Scientist: The target is a bacterial PIN domain-containing protein: MKKLKLYFDTSIFNFALSDDVPEERDVTLKLLNEVRSSRYEVYISEVVVIEVNRASREKAKSLTELIDEIAVEELSVDGDVLELAKRYIAEGIIPERYEDDALHIAVASINNLDAIISWNFAHIVKLKTKKGVVGINAIFGYKEIEIYSPWEVID

The starting design is a 64-residue minibinder: MSSSSSERVERLVEEIESFLRENFPGSRNLVFLYILEKAGPAELEDRLERFLERLIRKRERARR

Predicted structure:
Amino acid sequence: MKKLKLYFDTSIFNFALSDDVPEERDVTLKLLNEVRSSRYEVYISEVVVIEVNRASREKAKSLTELIDEIAVEELSVDGDVLELAKRYIAEGIIPERYEDDALHIAVASINNLDAIISWNFAHIVKLKTKKGVVGINAIFGYKEIEIYSPWEVID
Amino acid sequence: MSSSSSERVERLVEEIESFLRENFPGSRNLVFLYILEKAGPAELEDRLERFLERLIRKRERARR
Repeated sequence: MKKLKLYFDTSIFNFALSDDVPEERDVTLKLLNEVRSSRYEVYISEVVVIEVNRASREKAKSLTELIDEIAVEELSVDGDVLELAKRYIAEGIIPERYEDDALHIAVASINNLDAIISWNFAHIVKLKTKKGVVGINAIFGYKEIEIYSPWEVID
Repeated sequence: MSSSSSERVERLVEEIESFLRENFPGSRNLVFLYILEKAGPAELEDRLERFLERLIRKRERARR
């Protein structure tokens, strides 16, 4: 059976290391254990790398070690990704100041992944975003992509 | 008197450029360009070092 191709944004790794939200951390750690058991094909992108590099030295080290521990593939951001992300912003799906969120969705969409998994309820895991992305992706000829929180993936 | 930090940054930039050319020809360098454009002077060397370490690990994963 073919594995689901899942995109993880940076929030997945942040929550795995968080002491503030233990229930979400436990869910995230369970998801990462399923990844370690090769249940999924997991992808990150240069957007995650940029966000990790922007963190404090101590936080960036911890995030990098976690990401390197699991088997992930890193997707590049190219001109097509930038164009699609700009379209999400122009259509009002993602606020302009949150361009990184639009880039996460765009890179996953262009690479024909099955789902985006994120804890970002403000901009990514949100009905407005799910509906808008479906519409824009159809116009650009990209595959419909699902958007879930880790709650919806485990079990 | 020259700045040893500026000299270290220049060497890191050359090393990163060389590494990318040798190991990832034709790839976009969005992260590298982002660091060069956005990192403050006090942080630039550290962020470039972290990026180079990432590239080395990426090459090691590709060889497995």

What does the site look like?

Colleague: It is a largely helical surface where the target's hydrophobic Val49, Ile50, Val77, Leu82 and Leu103 lie among acidic Glu46, Asp68, Glu74 and Asp78, polar Asn53, and basic Arg54 and Arg57. Every structure and binding outcome we discuss is computed, not measured.

Scientist: The first step is V31Y/I35E/D46Q, in the binder's second and third helices. What happens?

Colleague: The starting design has no reliable placement on the target, so the old residues have no assignable contacts. Predicted binding is reduced. The variant is not reliably placed either, leaving the result unexplained.

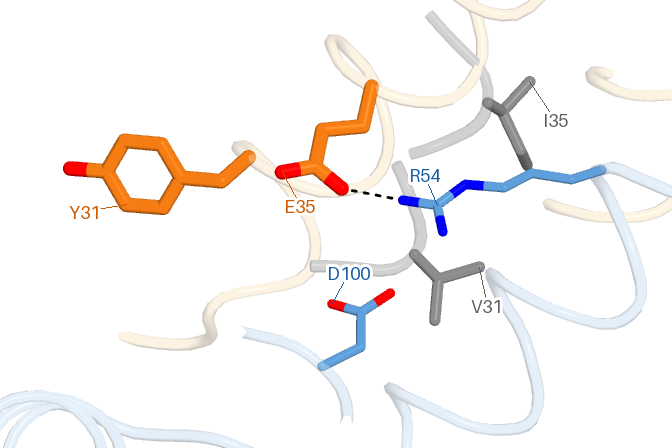
V31Y and I35E near target Arg54 and Asp100, with the old binder overlaid on the new pose; old side chains are gray, new ones orange and target residues blue. Each close-up shows one of several predicted models, with close polar atoms joined by dashes; some don't hold up in repeat predictions, and the text doesn't count them.

Scientist: What about L30M/V31N/R47H, in the same helices?

Colleague: It is a poorer predicted binder, again without a dependable pose to interpret. The starting design remains the parent, the best design so far, on which each step builds.

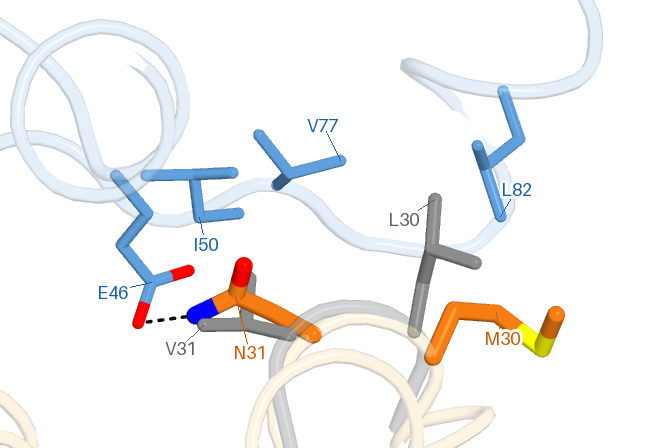
V31N and L30M near target Glu46, Ile50, Val77 and Leu82, with the old binder overlaid on the new pose.

Scientist: And R57H, in the third helix?

Colleague: Predicted binding is essentially unchanged, and the binder's position is uncertain with either residue. The mutation is not kept.

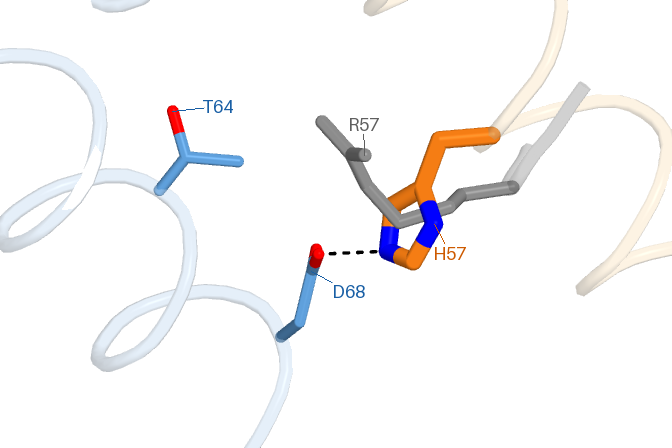
R57H near target Thr64 and Asp68.

Scientist: R47Q removes another arginine from that helix. How does it fare?

Colleague: The calculation disfavors it. There are no trustworthy contacts to say why, and Arg47 stays.

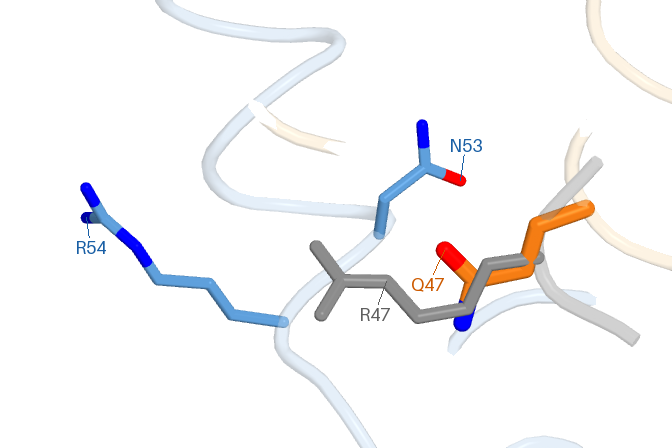
R47Q near target Asn53 and Arg54.

Scientist: And R54H, further along the helix?

Colleague: The binder's Arg54 likewise has no assignable partners. Predicted binding is greatly improved, and this becomes the parent. The binder now adopts a defined pose, with His54 resting against target Val49 and hydrogen-bonding to target Glu74. A compact ring with polar nitrogens may suit this boundary between hydrophobic and acidic surface better than a long, flexible arginine.

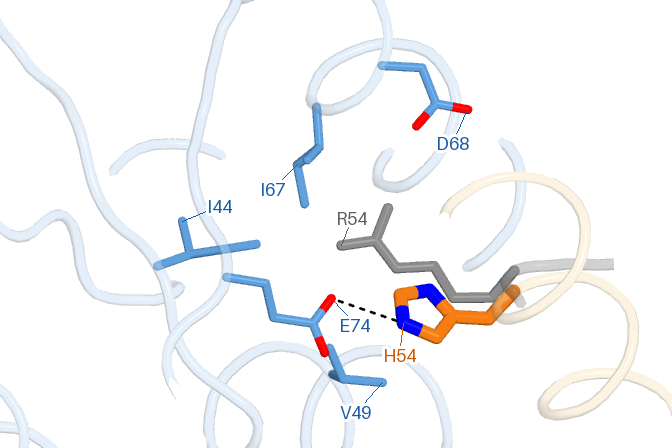
R54H among target Ile44, Val49, Ile67, Asp68 and Glu74.

Scientist: What does R47M/F51L/R57K do to that helix?

Colleague: In the parent, Arg47 lies against target Asn53 and Arg54, with a backbone hydrogen bond to Asn53. Phe51 grazes that asparagine, while binder Arg57 contacts target Thr64 and forms a salt bridge with Asp68. The combination is predicted to weaken binding sharply. Met47 retains only packing with Asn53, Leu51 still grazes it, and Lys57 retains only the salt bridge. Binder Ile35 also loses its contact with Asn53. Looser packing may be responsible, but no single mutation can be blamed.

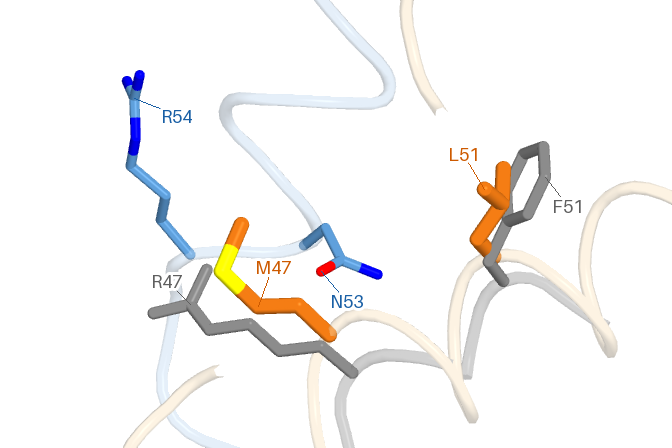
R47M and F51L near target Asn53 and Arg54.

Scientist: R57I replaces that same arginine facing target Thr64 and Asp68. What follows?

Colleague: It is predicted to be neutral, so the parent stays. Ile57 still touches Asp68 but cannot form the salt bridge, which suggests that this charge pair is dispensable.

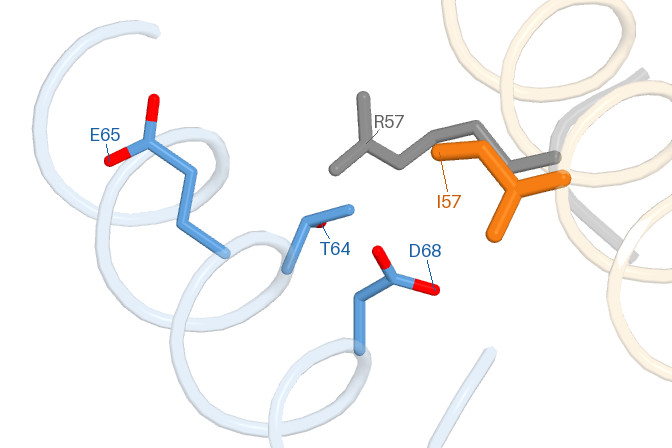
R57I near target Thr64, Glu65 and Asp68.

Scientist: What about its neighbor, with K58S?

Colleague: Lys58 lies against target Glu74 and forms a salt bridge with it. The serine variant is a much poorer predicted binder. Ser58 hardly reaches the glutamate, and binder Arg61 loses its own bridge to it. The lysine's length and charge probably help hold this cluster together.

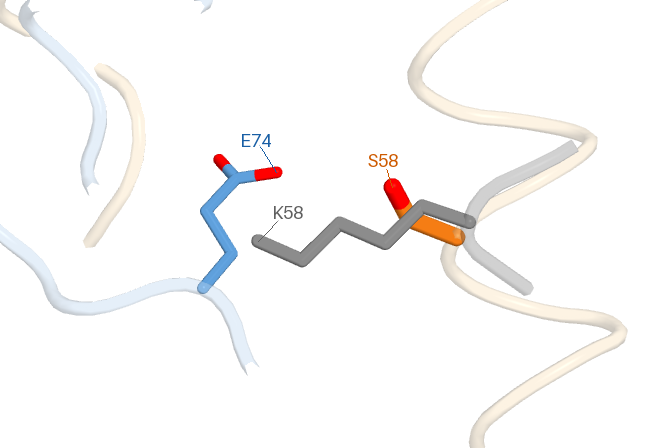
K58S beside target Glu74.

Scientist: And K58H, facing the same glutamate?

Colleague: Predicted binding is reduced, so Lys58 stays. His58 keeps contact with Glu74 but makes no salt bridge, while binder Leu30 gains contact with target Ile50. Histidine is mostly uncharged at neutral pH, so both replacements suggest that this position benefits from positive charge as well as reach.

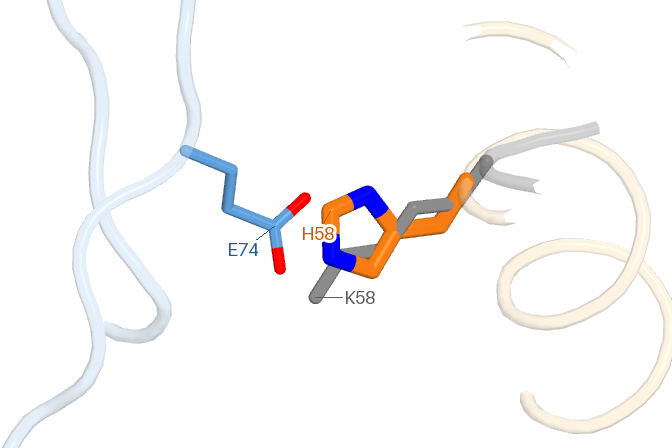
K58H beside target Glu74.

Scientist: Back in the second helix, what does V31A do?

Colleague: Val31 sits against target Glu46, Val49 and Ile50. The mutation is predicted to strengthen binding and joins R54H in the parent. Ala31 keeps Glu46 and Ile50 as neighbors, both it and Leu30 gain backbone hydrogen bonds to Glu46, and binder Phe51 now meets Val49. The smaller side chain probably lets the helix settle closer. That fits the earlier results with larger tyrosine and asparagine, although those came with other mutations.

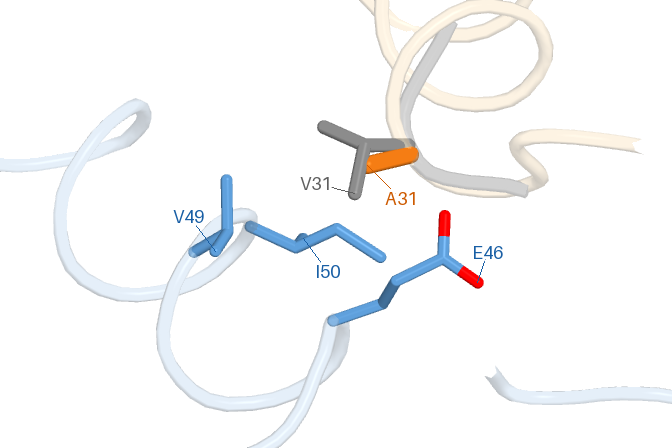
V31A near target Glu46, Val49 and Ile50.

Scientist: How does I35Q/R50T/R61Y compare?

Colleague: Ile35 contacts target Asn53. In the third helix, Arg50 hydrogen-bonds to the backbone of target Asn53 and Ala55 and leans on target Arg57, while Arg61 forms salt bridges with target Asp68 and Glu74. The calculation strongly disfavors this step, and the binder no longer has a reliable pose. Disturbing several parts of the interface at once may be the cause, but their contributions cannot be separated.

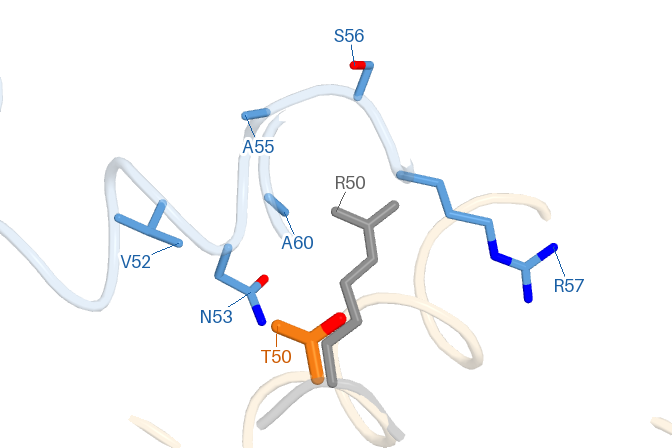
R50T near target Val52, Asn53, Ala55, Ser56, Arg57 and Ala60, with the variant overlaid on the parent's pose.

Scientist: S18A/R28G/R50F changes Arg50 too. What is the result?

Colleague: Ser18, in the first helix, has no lasting target contact, and loop residue Arg28 only brushes target Asp78 and Gly79. Predicted binding is about the same, and the parent stays. Phe50 trades the arginine's hydrogen bonds for packing against target Arg57, Ala60 and Lys61, which may compensate. Gly28 skims target Glu46 and Ser76. Nearby, Leu30 gains packing with target Ile50, while Ala31 loses its packing with Glu46.

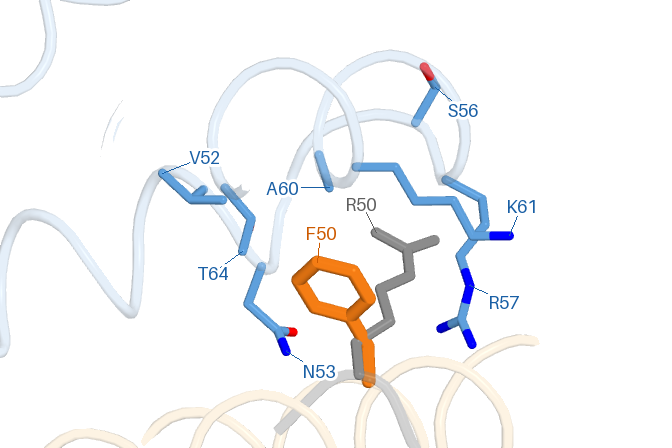
R50F near target Val52, Asn53, Ser56, Arg57, Ala60, Lys61 and Thr64.

Scientist: What if R28E reverses the charge of that lightly engaged loop residue?

Colleague: The effect is predicted to be neutral, so the parent keeps Arg28. Glu28 rests against target Asp78 and hydrogen-bonds to the backbone of Gly79. Repulsion between the acidic side chains might offset that gain.

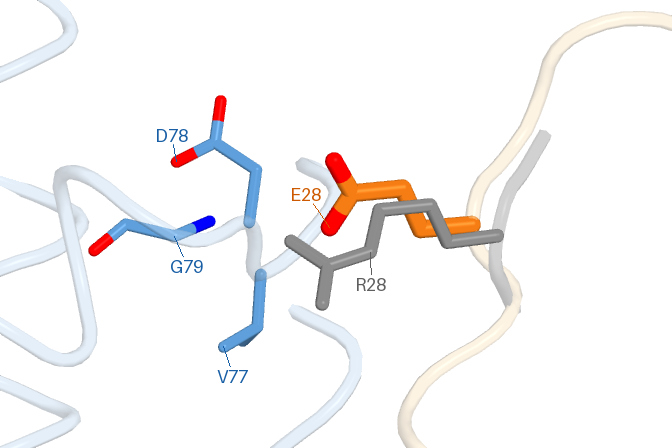
R28E near target Val77, Asp78 and Gly79.

Scientist: And V13I, in the first helix?

Colleague: Val13 makes no persistent contact with the target. Predicted binding is practically unchanged, and the mutation is dropped. Ile13 also stays out of the interface, which probably explains this, although binder Arg28 gains packing with target Asp78.

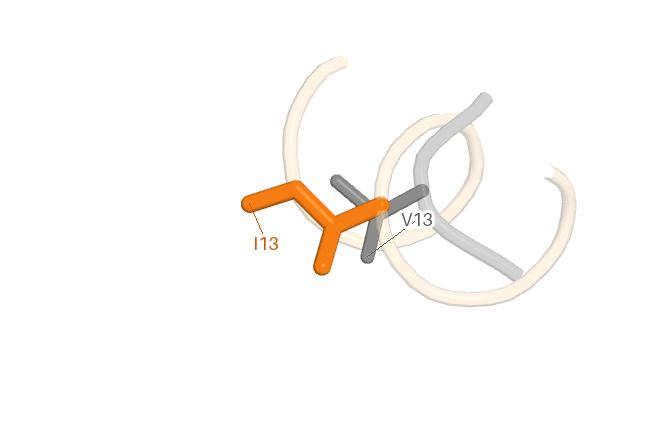
V13I, with no target residue close enough to draw.

Scientist: I35L swaps one isomer for another in the second helix. What happens?

Colleague: Ile35 sits against target Asn53. The swap is predicted to be deleterious. Leu35 scarcely reaches the asparagine, suggesting that shape matters here: isoleucine branches closer to the backbone and may fill this space better.

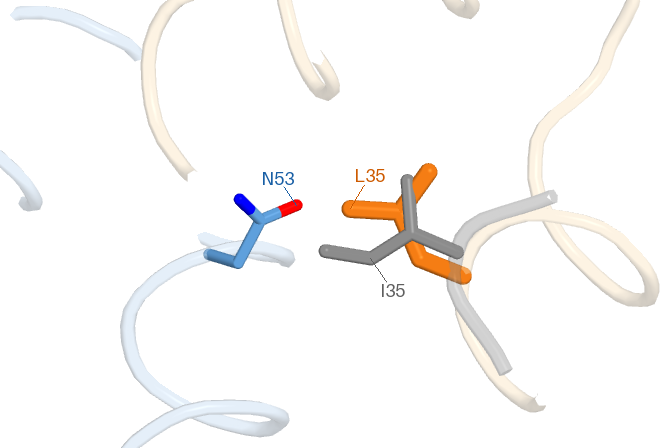
I35L beside target Asn53.

Scientist: What about R28E/L30Y/G40P?

Colleague: Arg28 brushes target Asp78 and Gly79. Leu30, in the second helix, touches target Val77 and has its backbone hydrogen bond to Glu46. Gly40, in a loop, has no regular target partner. This is a far better predicted binder, and all three mutations enter the parent.

Tyr30 keeps the backbone bond and spreads across target Glu46, Ile50, Val77, Leu82 and Leu103. Glu28 engages Asp78 and Gly79 as it did alone, and Pro40 stays out of the interface. Since R28E alone is neutral, the aromatic ring's wider coverage of the hydrophobic patch is a plausible explanation. However, L30Y is never isolated, and proline could contribute by stiffening its loop.

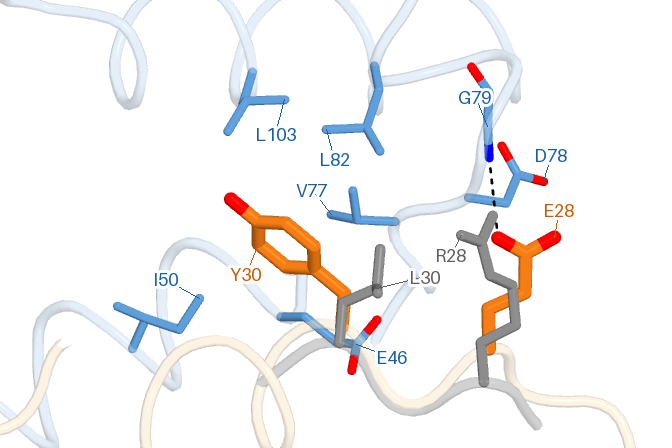
L30Y and R28E near target Glu46, Ile50, Val77, Asp78, Gly79, Leu82 and Leu103.

Scientist: And E28R/Y30L/H54R, which restores three starting residues?

Colleague: Glu28 and Tyr30 make the contacts just described, and His54 engages target Val49 and Glu74. Predicted binding is greatly reduced. Arg28 only skims target Val77 and Leu82, and Leu30 keeps just Val77 and the backbone bond. Binder Arg54 forms salt bridges with target Asp68 and Glu74 but leaves Val49, which Ala31 now touches. Binder Arg61 loses its bridge to Glu74, and binder Arg57 loses target Thr64. The new charge pairs apparently cannot make up for the lost contacts, though the three reversions are not separated here.

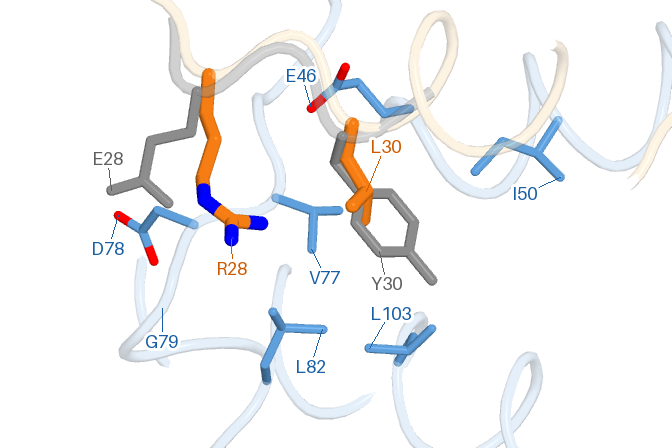
Y30L and E28R near target Glu46, Ile50, Val77, Asp78, Gly79, Leu82 and Leu103.

Scientist: Which design is best overall?

Colleague: The one carrying R28E/L30Y/V31A/G40P/R54H, a far better predicted binder than the start, with a confidently modelled interface: MSSSSSERVERLVEEIESFLRENFPGSENYAFLYILEKAPPAELEDRLERFLEHLIRKRERARR

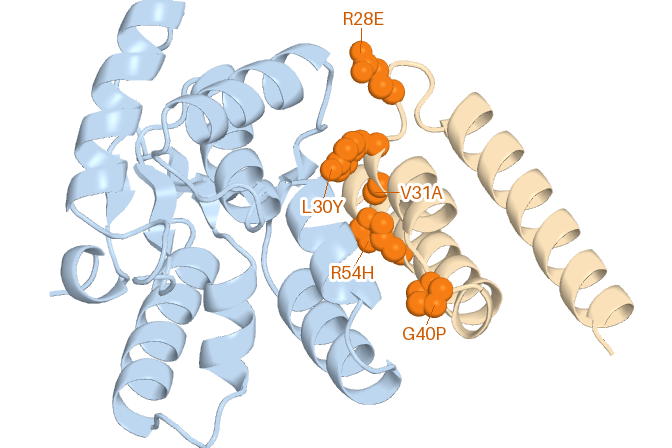
The final complex, with the target pale blue, the binder pale orange and side chains that differ from the start as orange spheres.

Scientist: So what does this target want from a binder?

Colleague: The predictions favor close fit around its hydrophobic residues, supported by polar contacts. Single mutations point to a compact histidine at binder position 54 between target Val49 and Glu74, a small alanine at 31 beside Glu46, isoleucine at 35 against Asn53, and a long, positive lysine at 58 for Glu74. Arginine is preferred to glutamine at 47, near target Asn53 and Arg54. Tyrosine at 30, covering the patch around target Ile50 and Val77, is favored as part of a combination.

Binder positions 28 and 57 appear tolerant, and 50 accepts phenylalanine alongside other mutations. The predictions argue against bulk at 31, leucine at 35, short or neutral residues at 58, arginine at 54, and replacing the contacts at 35, 50 and 61 all at once.